# Supplementary Note: Sequence Variants of a Minibinder against a Phenylacetic Acid Degradation Protein

The target is the phenylacetic acid degradation protein from Haematospirillum.

Target sequence: MIKNSEENTQHIAEAVSAALYSRDHTSHMLGIVVEAVSPGSARLSMTVRQDMVNGHGILHGGLCFTLADTCLAHACHSRNIRAVTHSCTITYTAPGQLGDELIAEGQEIWTKERNGMVDVTVSRRSDGAVIALLRGHVRCIGGVVTEQTP

Starting binder sequence: REPKRFLLVMLRYEAREARRLIRKLKNGEKVSEFEYRETIMGAGFARQNYREYRRENPDDDDDDDKEVRRAYKELLKLKRELIRLYKEYRRRR

Modelled complex:
Amino acid sequence: MIKNSEENTQHIAEAVSAALYSRDHTSHMLGIVVEAVSPGSARLSMTVRQDMVNGHGILHGGLCFTLADTCLAHACHSRNIRAVTHSCTITYTAPGQLGDELIAEGQEIWTKERNGMVDVTVSRRSDGAVIALLRGHVRCIGGVVTEQTP
Amino acid sequence: REPKRFLLVMLRYEAREARRLIRKLKNGEKVSEFEYRETIMGAGFARQNYREYRRENPDDDDDDDKEVRRAYKELLKLKRELIRLYKEYRRRR
């Protein structure tokens, strides 16, 4: 049987995300769900709860950032090479509100040698409104995320 | 669809981690308390995700749902065995 290298990279991305998520206590505390991963790409979701908002029902920007940053981590580690995020810029374009289901979609947009950039869009599932835009800069530091790969 | 696929990947990942520790315990190898706790917690997270999926999709029962359910049941069986073996391992310290 001939294995397609694209199938292998997909299986690696999934294994890495499982390993990351398995030990990510913060994701589980916030109810962050990994919906899909593929090489260089990830989609995660989170529902805005009462304990995430202020008195006007507006999501704490830091929790929106946490969702986006988690999505960035899944996207940039998808090839099983350890990396660190050394800078991020986030722009908040609309408020997240109590009850919103937020979708973070991350995509590597540039890589060269050990460096990479990931864009993450956070949107509301109900109407597609963009809540935040994040760009993160990462650098590979060597080593693997998990030994448990195909 | 995609959420169902990753849930299966998670459940299988946790099952493999549990099997690894079970094998170590049966072979007389050392297993740290940290390693045991993290494996049990990871299995718990996968259970959480499965329960949330079922709550959101209560009537789904296609072949993929059955595969996920089988993986879930296998994980529960492995978790019970791991707990039993680890209790015996600690008792002998």

Every structure and every binding result described here is computed by a model; none has been measured.

## 1. P3Y

The first mutation is P3Y, near the start of the binder's helix 1. In the starting design, the incumbent here, P3 makes only slight contact with the target's E35.

Looking at P3Y, the predicted call is that it reduces binding, so the starting design stays the incumbent. Y3 touches E35 as lightly as P3 does. The larger aromatic ring finds no new partner, and the contacts do not explain the loss.

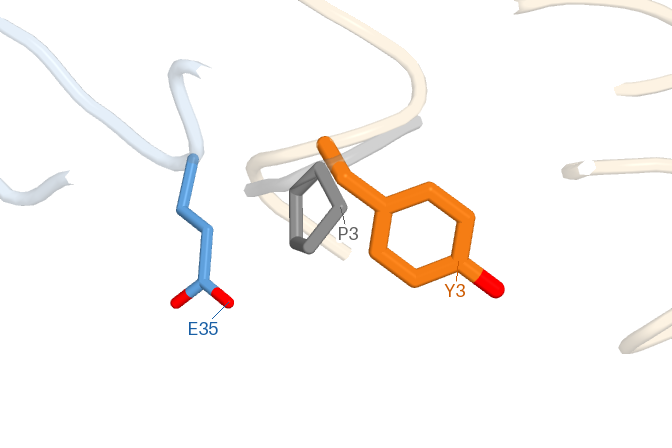
Close-up of P3Y beside target residue E35, with the old side chain in gray, the new one in orange and the target in blue. The close-ups each come from a single predicted structure, whose polar contacts are dashed; the text counts only contacts that most of the models share.

## 2. F45Y

F45 sits on the binder's helix 2, where its ring packs against two target histidines, H25 and H28. The mutation F45Y keeps the ring and adds a hydroxyl.

Status of F45Y: predicted affinity improves over the incumbent, and the mutant becomes the new incumbent. Y45 still packs on H25 and H28, and now also hydrogen-bonds to H25. A likely reason is that the hydroxyl gives the polar histidine a partner at no cost to the aromatic packing.

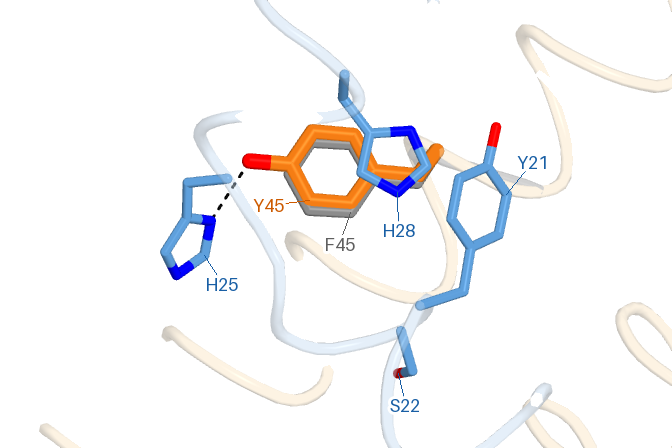
Close-up of F45Y, with target residues Y21, S22, H25 and H28.

## 3. F6M + E14N + E33D

Three mutations arrive together. On helix 1, F6 packs on the target's S17, A18, V34 and V37, while E14 hydrogen-bonds to S22 and forms a salt bridge with R23. E33, on helix 2, has no steady target contact.

The predicted binding call for F6M + E14N + E33D is a gain, and this mutant becomes the incumbent. M6 keeps only the two valines, N14 keeps the bond to S22 without the salt bridge, and D33 still touches nothing. Elsewhere, binder R16 now packs on Q148, R20 comes near the like-charged R23, and N49 loses its hydrogen bond to Y21. The contacts listed do not account for the gain, and it cannot be assigned to any one mutation.

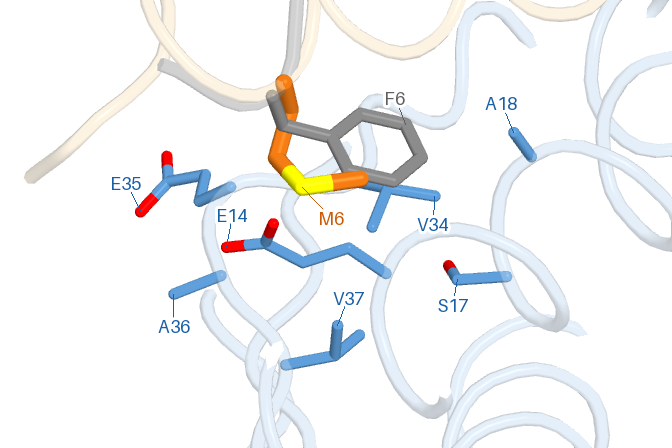
Close-up of F6M, with target residues E14, S17, A18, V34, E35, A36 and V37.

## 4. R16K

R16, on helix 1, packs on the target's Q148 and hydrogen-bonds to it. R16K exchanges one long, positively charged side chain for another.

The mutant bearing R16K is predicted to perform about like the incumbent, which is kept. K16 still packs on Q148 but loses the hydrogen bond, while M6 picks up packing on the target's E14. Packing by a long side chain appears to be enough here.

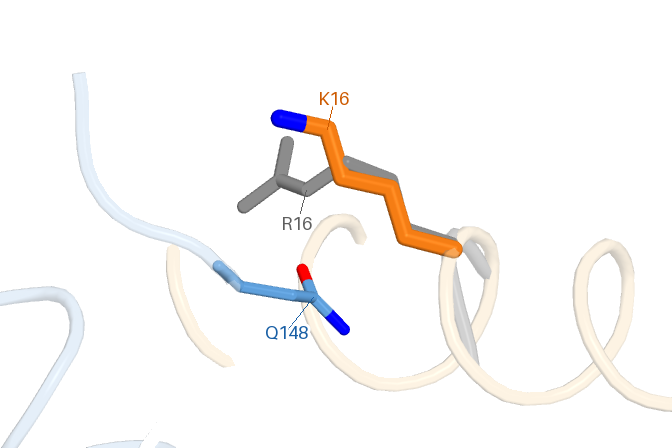
Close-up of R16K beside target residue Q148.

## 5. E2L + N14S + Y45F + N49A

This mutant changes four positions. E2, in the leading loop, lightly touches the target's E35 and R43. N14 hydrogen-bonds to S22, Y45 packs on H25 and H28 and hydrogen-bonds to H25, and N49 on helix 2 grazes Y21 and H28.

Entry type: variant. Change: E2L + N14S + Y45F + N49A. Predicted verdict: strongly destabilizing for binding. The incumbent stays. L2 packs on V33 and V34, but S14 only grazes S22, F45 loses its hydrogen bond and A49 touches nothing. M6 also loses V34, and E38 loses R23. The loss of polar contacts may contribute, though the four mutations cannot be separated.

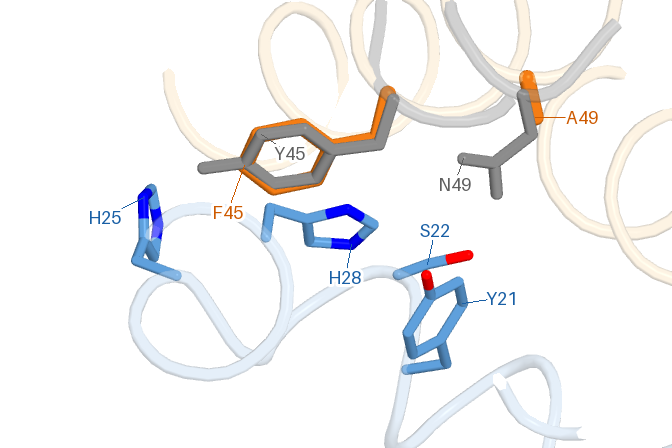
Close-up of Y45F and N49A, with target residues Y21, S22, H25 and H28.

## 6. K30D

K30 lies in the loop between helices 1 and 2 and has no steady contact with the target. K30D reverses its charge.

Looking at K30D, the predicted call is that it does essentially nothing to binding, and the incumbent is retained. D30 also touches nothing, although R5 and M6 gain packing on the target's E14. The likely reason is simply that this position lies away from the interface.

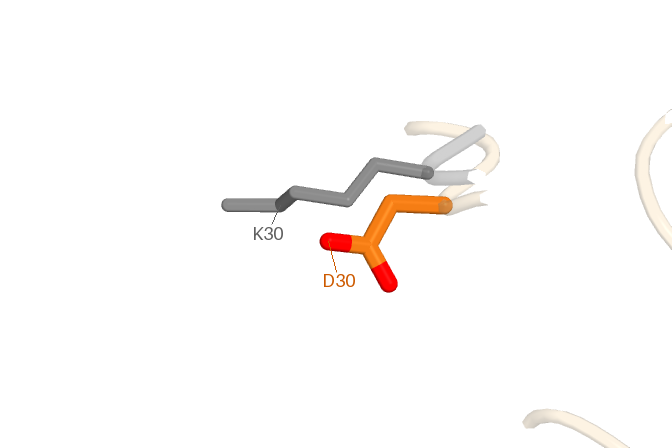
Close-up of K30D, where no target residue is close enough to be drawn.

## 7. R1E + Y13L + E17N + M41L

R1, in the leading loop, has no steady contact. Y13, on helix 1, packs on the target's A18, A19, S22 and Q148, and its backbone hydrogen-bonds to Q148. E17 forms a salt bridge with R23 and a hydrogen bond to Q148. M41, on helix 2, packs on H25.

Status of R1E + Y13L + E17N + M41L: predicted affinity is greatly diminished versus the incumbent, which stays. The model settles on no reliable placement for this mutant, so no new contacts can be read. Removing the aromatic ring at 13 and the negative charge at 17 may both hurt, but the set does not isolate either.

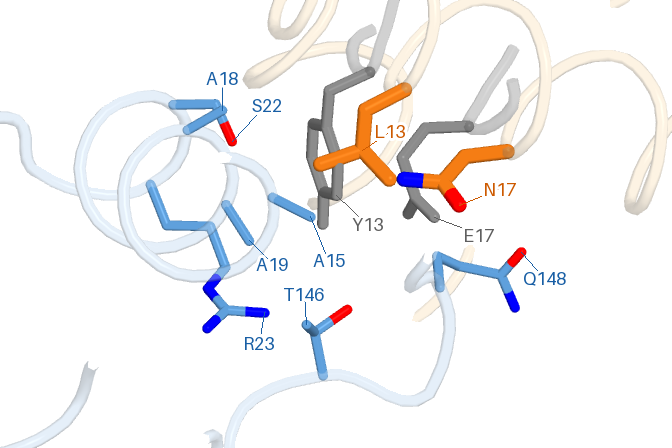
Close-up of Y13L and E17N, with target residues A15, A18, A19, S22, R23, T146 and Q148.

## 8. E2A + R5E + M10Y + E38W

Here E2 again makes only light contact with E35 and R43. R5, on helix 1, forms a salt bridge with the target's E14, and M10 packs on A18 and Y21. E38, on helix 2, packs on R23 and hydrogen-bonds to H25.

The predicted binding call for E2A + R5E + M10Y + E38W is a loss, and the incumbent stays. The binder adopts a different pose. A2 and E5 have no steady contact, Y10 packs on Y21, S22 and H28, and W38 packs on S17, A18, Y21 and V34. One plausible factor is that R5E replaces an attraction to the acidic E14 with a repulsion, but the other mutations may matter as much.

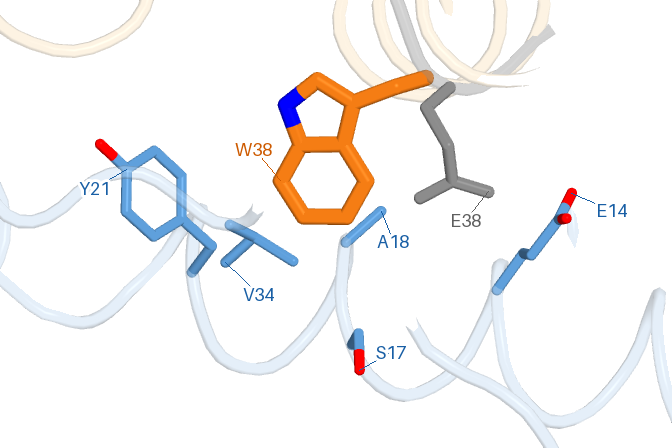
Close-up of E38W, with the old binder laid onto the new pose and target residues E14, S17, A18, Y21 and V34.

## 9. E2G + M10I + R16K + G42A

E2 and M10 change again, now to glycine and isoleucine. R16K returns, at the position that packs on and hydrogen-bonds to Q148. G42, on helix 2, barely meets the target's S22.

The mutant bearing E2G + M10I + R16K + G42A is predicted to outperform the incumbent and takes its place. G2 makes slight contact with E35 and A36, I10 still packs on A18 and Y21, K16 packs on Q148, and A42 now packs on S22. M6 also gains E14. The added methyl at 42 may help by filling space beside S22. R16K alone was predicted neutral, but the other three mutations remain unseparated.

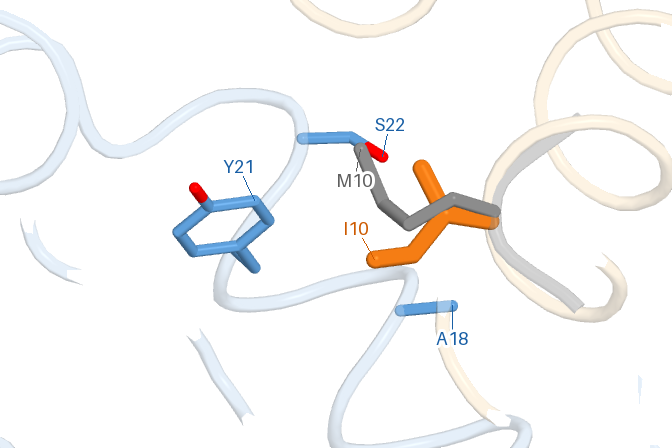
Close-up of M10I, with target residues A18, Y21 and S22.

## 10. N14I + K16A + E17D + R20E

All four mutations lie on helix 1. N14 hydrogen-bonds to S22, K16 packs on Q148, E17 pairs with R23 and hydrogen-bonds to Q148, and R20 sits near the like-charged R23.

Entry type: variant. Change: N14I + K16A + E17D + R20E. Predicted verdict: roughly neutral for binding. The incumbent stays. I14 packs on S22 instead of hydrogen-bonding, A16 only grazes Q148, D17 keeps both of E17's interactions, and E20 has no steady contact. Y13 gains T146 but loses S22, and T39 loses its hydrogen bond to R23. Retaining an acid at 17 may help hold binding steady, though offsetting effects are possible.

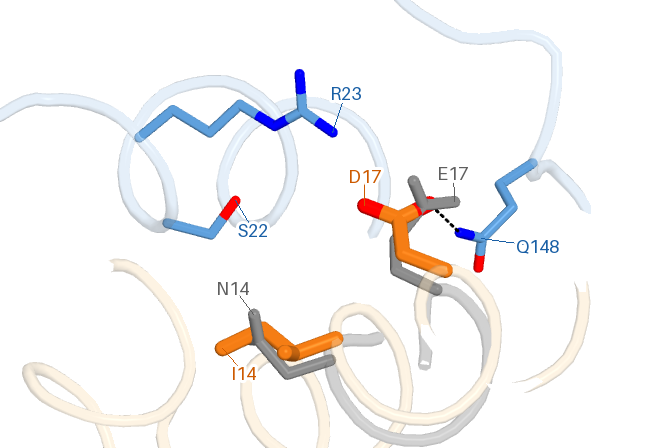
Close-up of E17D and N14I, with target residues S22, R23 and Q148.

## 11. Y13T + E17N + M41N + Y45T

Two aromatic residues are replaced here: Y13, which covers A18, A19, S22 and Q148, and Y45, which packs on H25 and H28 and hydrogen-bonds to H25. E17 loses its charge, and M41, packed on H25, becomes polar.

Looking at Y13T + E17N + M41N + Y45T, the predicted call is that it reduces binding by a large margin. The incumbent stays. T13 reaches only A18, N17 grazes Q148, N41 touches nothing and T45 keeps only H28. Binder residues E35 and E38 also lose their contacts with R23. Lost aromatic surface and lost charge pairing both fit this result.

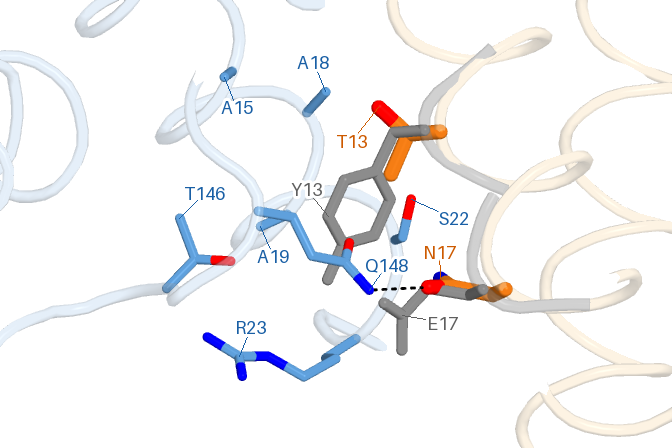
Close-up of Y13T and E17N, with target residues A15, A18, A19, S22, R23, T146 and Q148.

## 12. M6K + Y13L + N14Y + K16Y

These four mutations are also on helix 1. M6 packs on the target's E14, V34 and V37, Y13 on A18, A19, S22 and Q148, and K16 on Q148. N14 hydrogen-bonds to S22.

Status of M6K + Y13L + N14Y + K16Y: predicted affinity is far below the incumbent's, and the incumbent stays. The model gives no dependable placement, so the new contacts are unknown. A charged lysine at 6 probably suits the two valines poorly, but its share of the loss is unclear.

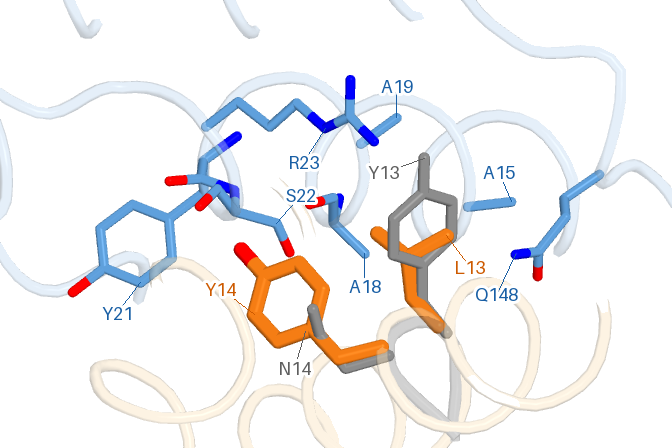
Close-up of Y13L and N14Y, with the mutant laid onto the earlier design's pose and target residues A15, A18, A19, Y21, S22, R23 and Q148.

## 13. K16N + E35W + E38D + Y45T

K16 packs on Q148. On helix 2, E35 forms a salt bridge with R23, E38 packs on R23 and hydrogen-bonds to H25, and Y45 packs on H25 and H28 with a hydrogen bond to H25.

The predicted binding call for K16N + E35W + E38D + Y45T is a loss, and the incumbent stays. N16 packs on Q148 and hydrogen-bonds to it, and D38 forms a salt bridge with R23. However, W35 has no steady contact, and T45 keeps only H28. The lost ring at 45 and lost charge at 35 are plausible causes, not isolated ones.

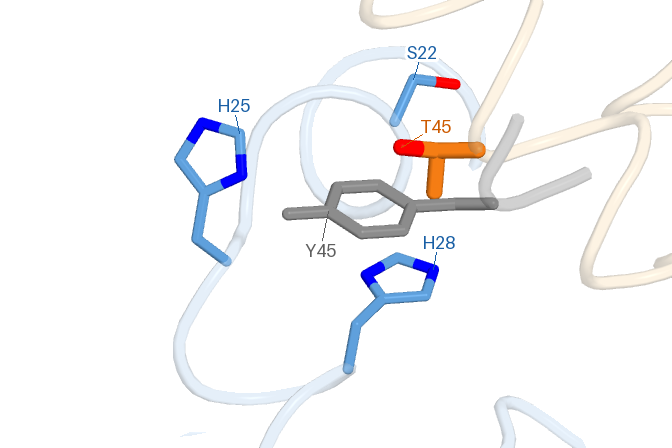
Close-up of Y45T, with target residues S22, H25 and H28.

## 14. V9A + M41I + E67A

V9, on helix 1, packs on the target's E14, and M41 packs on H25. E67, on helix 3, has no steady contact.

The mutant bearing V9A + M41I + E67A is predicted to perform about like the incumbent, which is kept. A9 still packs on E14, I41 still packs on H25, and A67 touches nothing. M6 gains S17, while Y13 and K16 lose their contacts with Q148. Small or branched nonpolar side chains seem adequate at 9 and 41.

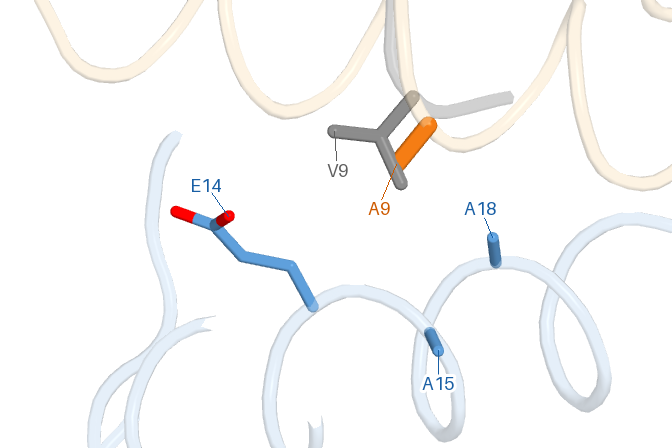
Close-up of V9A, with target residues E14, A15 and A18.

## 15. M41I

M41I is now tested alone, at the helix 2 position that packs on the target's H25.

Entry type: variant. Change: M41I. Predicted verdict: about neutral for binding. The incumbent stays. I41 only grazes H25, so close packing by this side chain appears dispensable, at least when the replacement is also nonpolar.

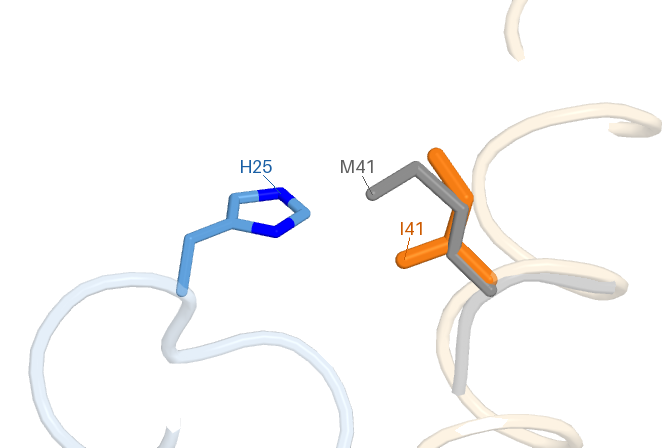
Close-up of M41I beside target residue H25.

## Best design

The best design is the mutant from trial 9. It differs from the start by E2G, F6M, M10I, E14N, R16K, E33D, G42A and F45Y, and is predicted to bind far better.

Final binder sequence: RGPKRMLLVILRYNAKEARRLIRKLKNGEKVSDFEYRETIMAAGYARQNYREYRRENPDDDDDDDKEVRRAYKELLKLKRELIRLYKEYRRRR

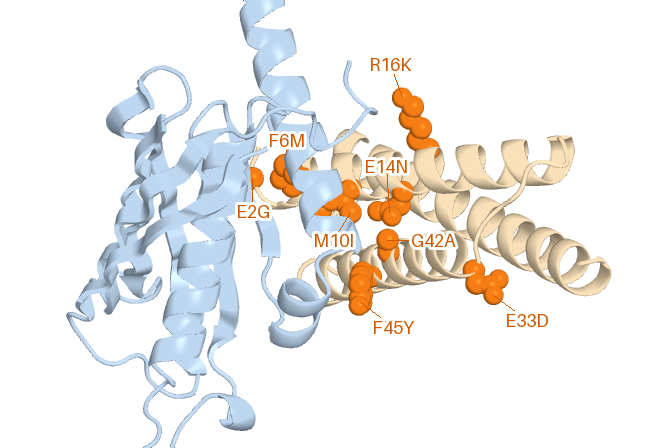
The whole final complex, with the target in pale blue, the binder in pale orange and the side chains that differ from the start as orange spheres.

## What this target wants from a binder

The predictions favor a binder whose helices 1 and 2 pair aromatic and nonpolar surface with well-placed acids. The clearest single lesson is at 45: tyrosine beats phenylalanine against H25 and H28, and both mutants with threonine there fare worse. At 13, tyrosine covers A18, A19, S22 and Q148, and every mutant that replaces it is predicted far worse, always alongside other mutations.

The target's R23 favors acids. Aspartate is tolerated at 17, whereas both sets containing asparagine there lose heavily. Glutamates at 35 and 38 also face R23, though their separate value is untested. Arginine at 5 suits the target's acidic E14.

Positions 6 and 10 favor nonpolar side chains: methionine beside V34 and V37, and isoleucine on A18 and Y21. Alanine at 42 is a reasonable choice beside S22. Others are more forgiving: 16 accepts lysine for arginine, 41 accepts isoleucine, and 14 tolerates isoleucine within a neutral set.

The predictions advise against tyrosine at 3, and against stripping the aromatics at 13 and 45. They also give reason for caution about removing the acid at 17, reversing the charge at 5 or placing a charge at 6, although those three changes were only seen in combination.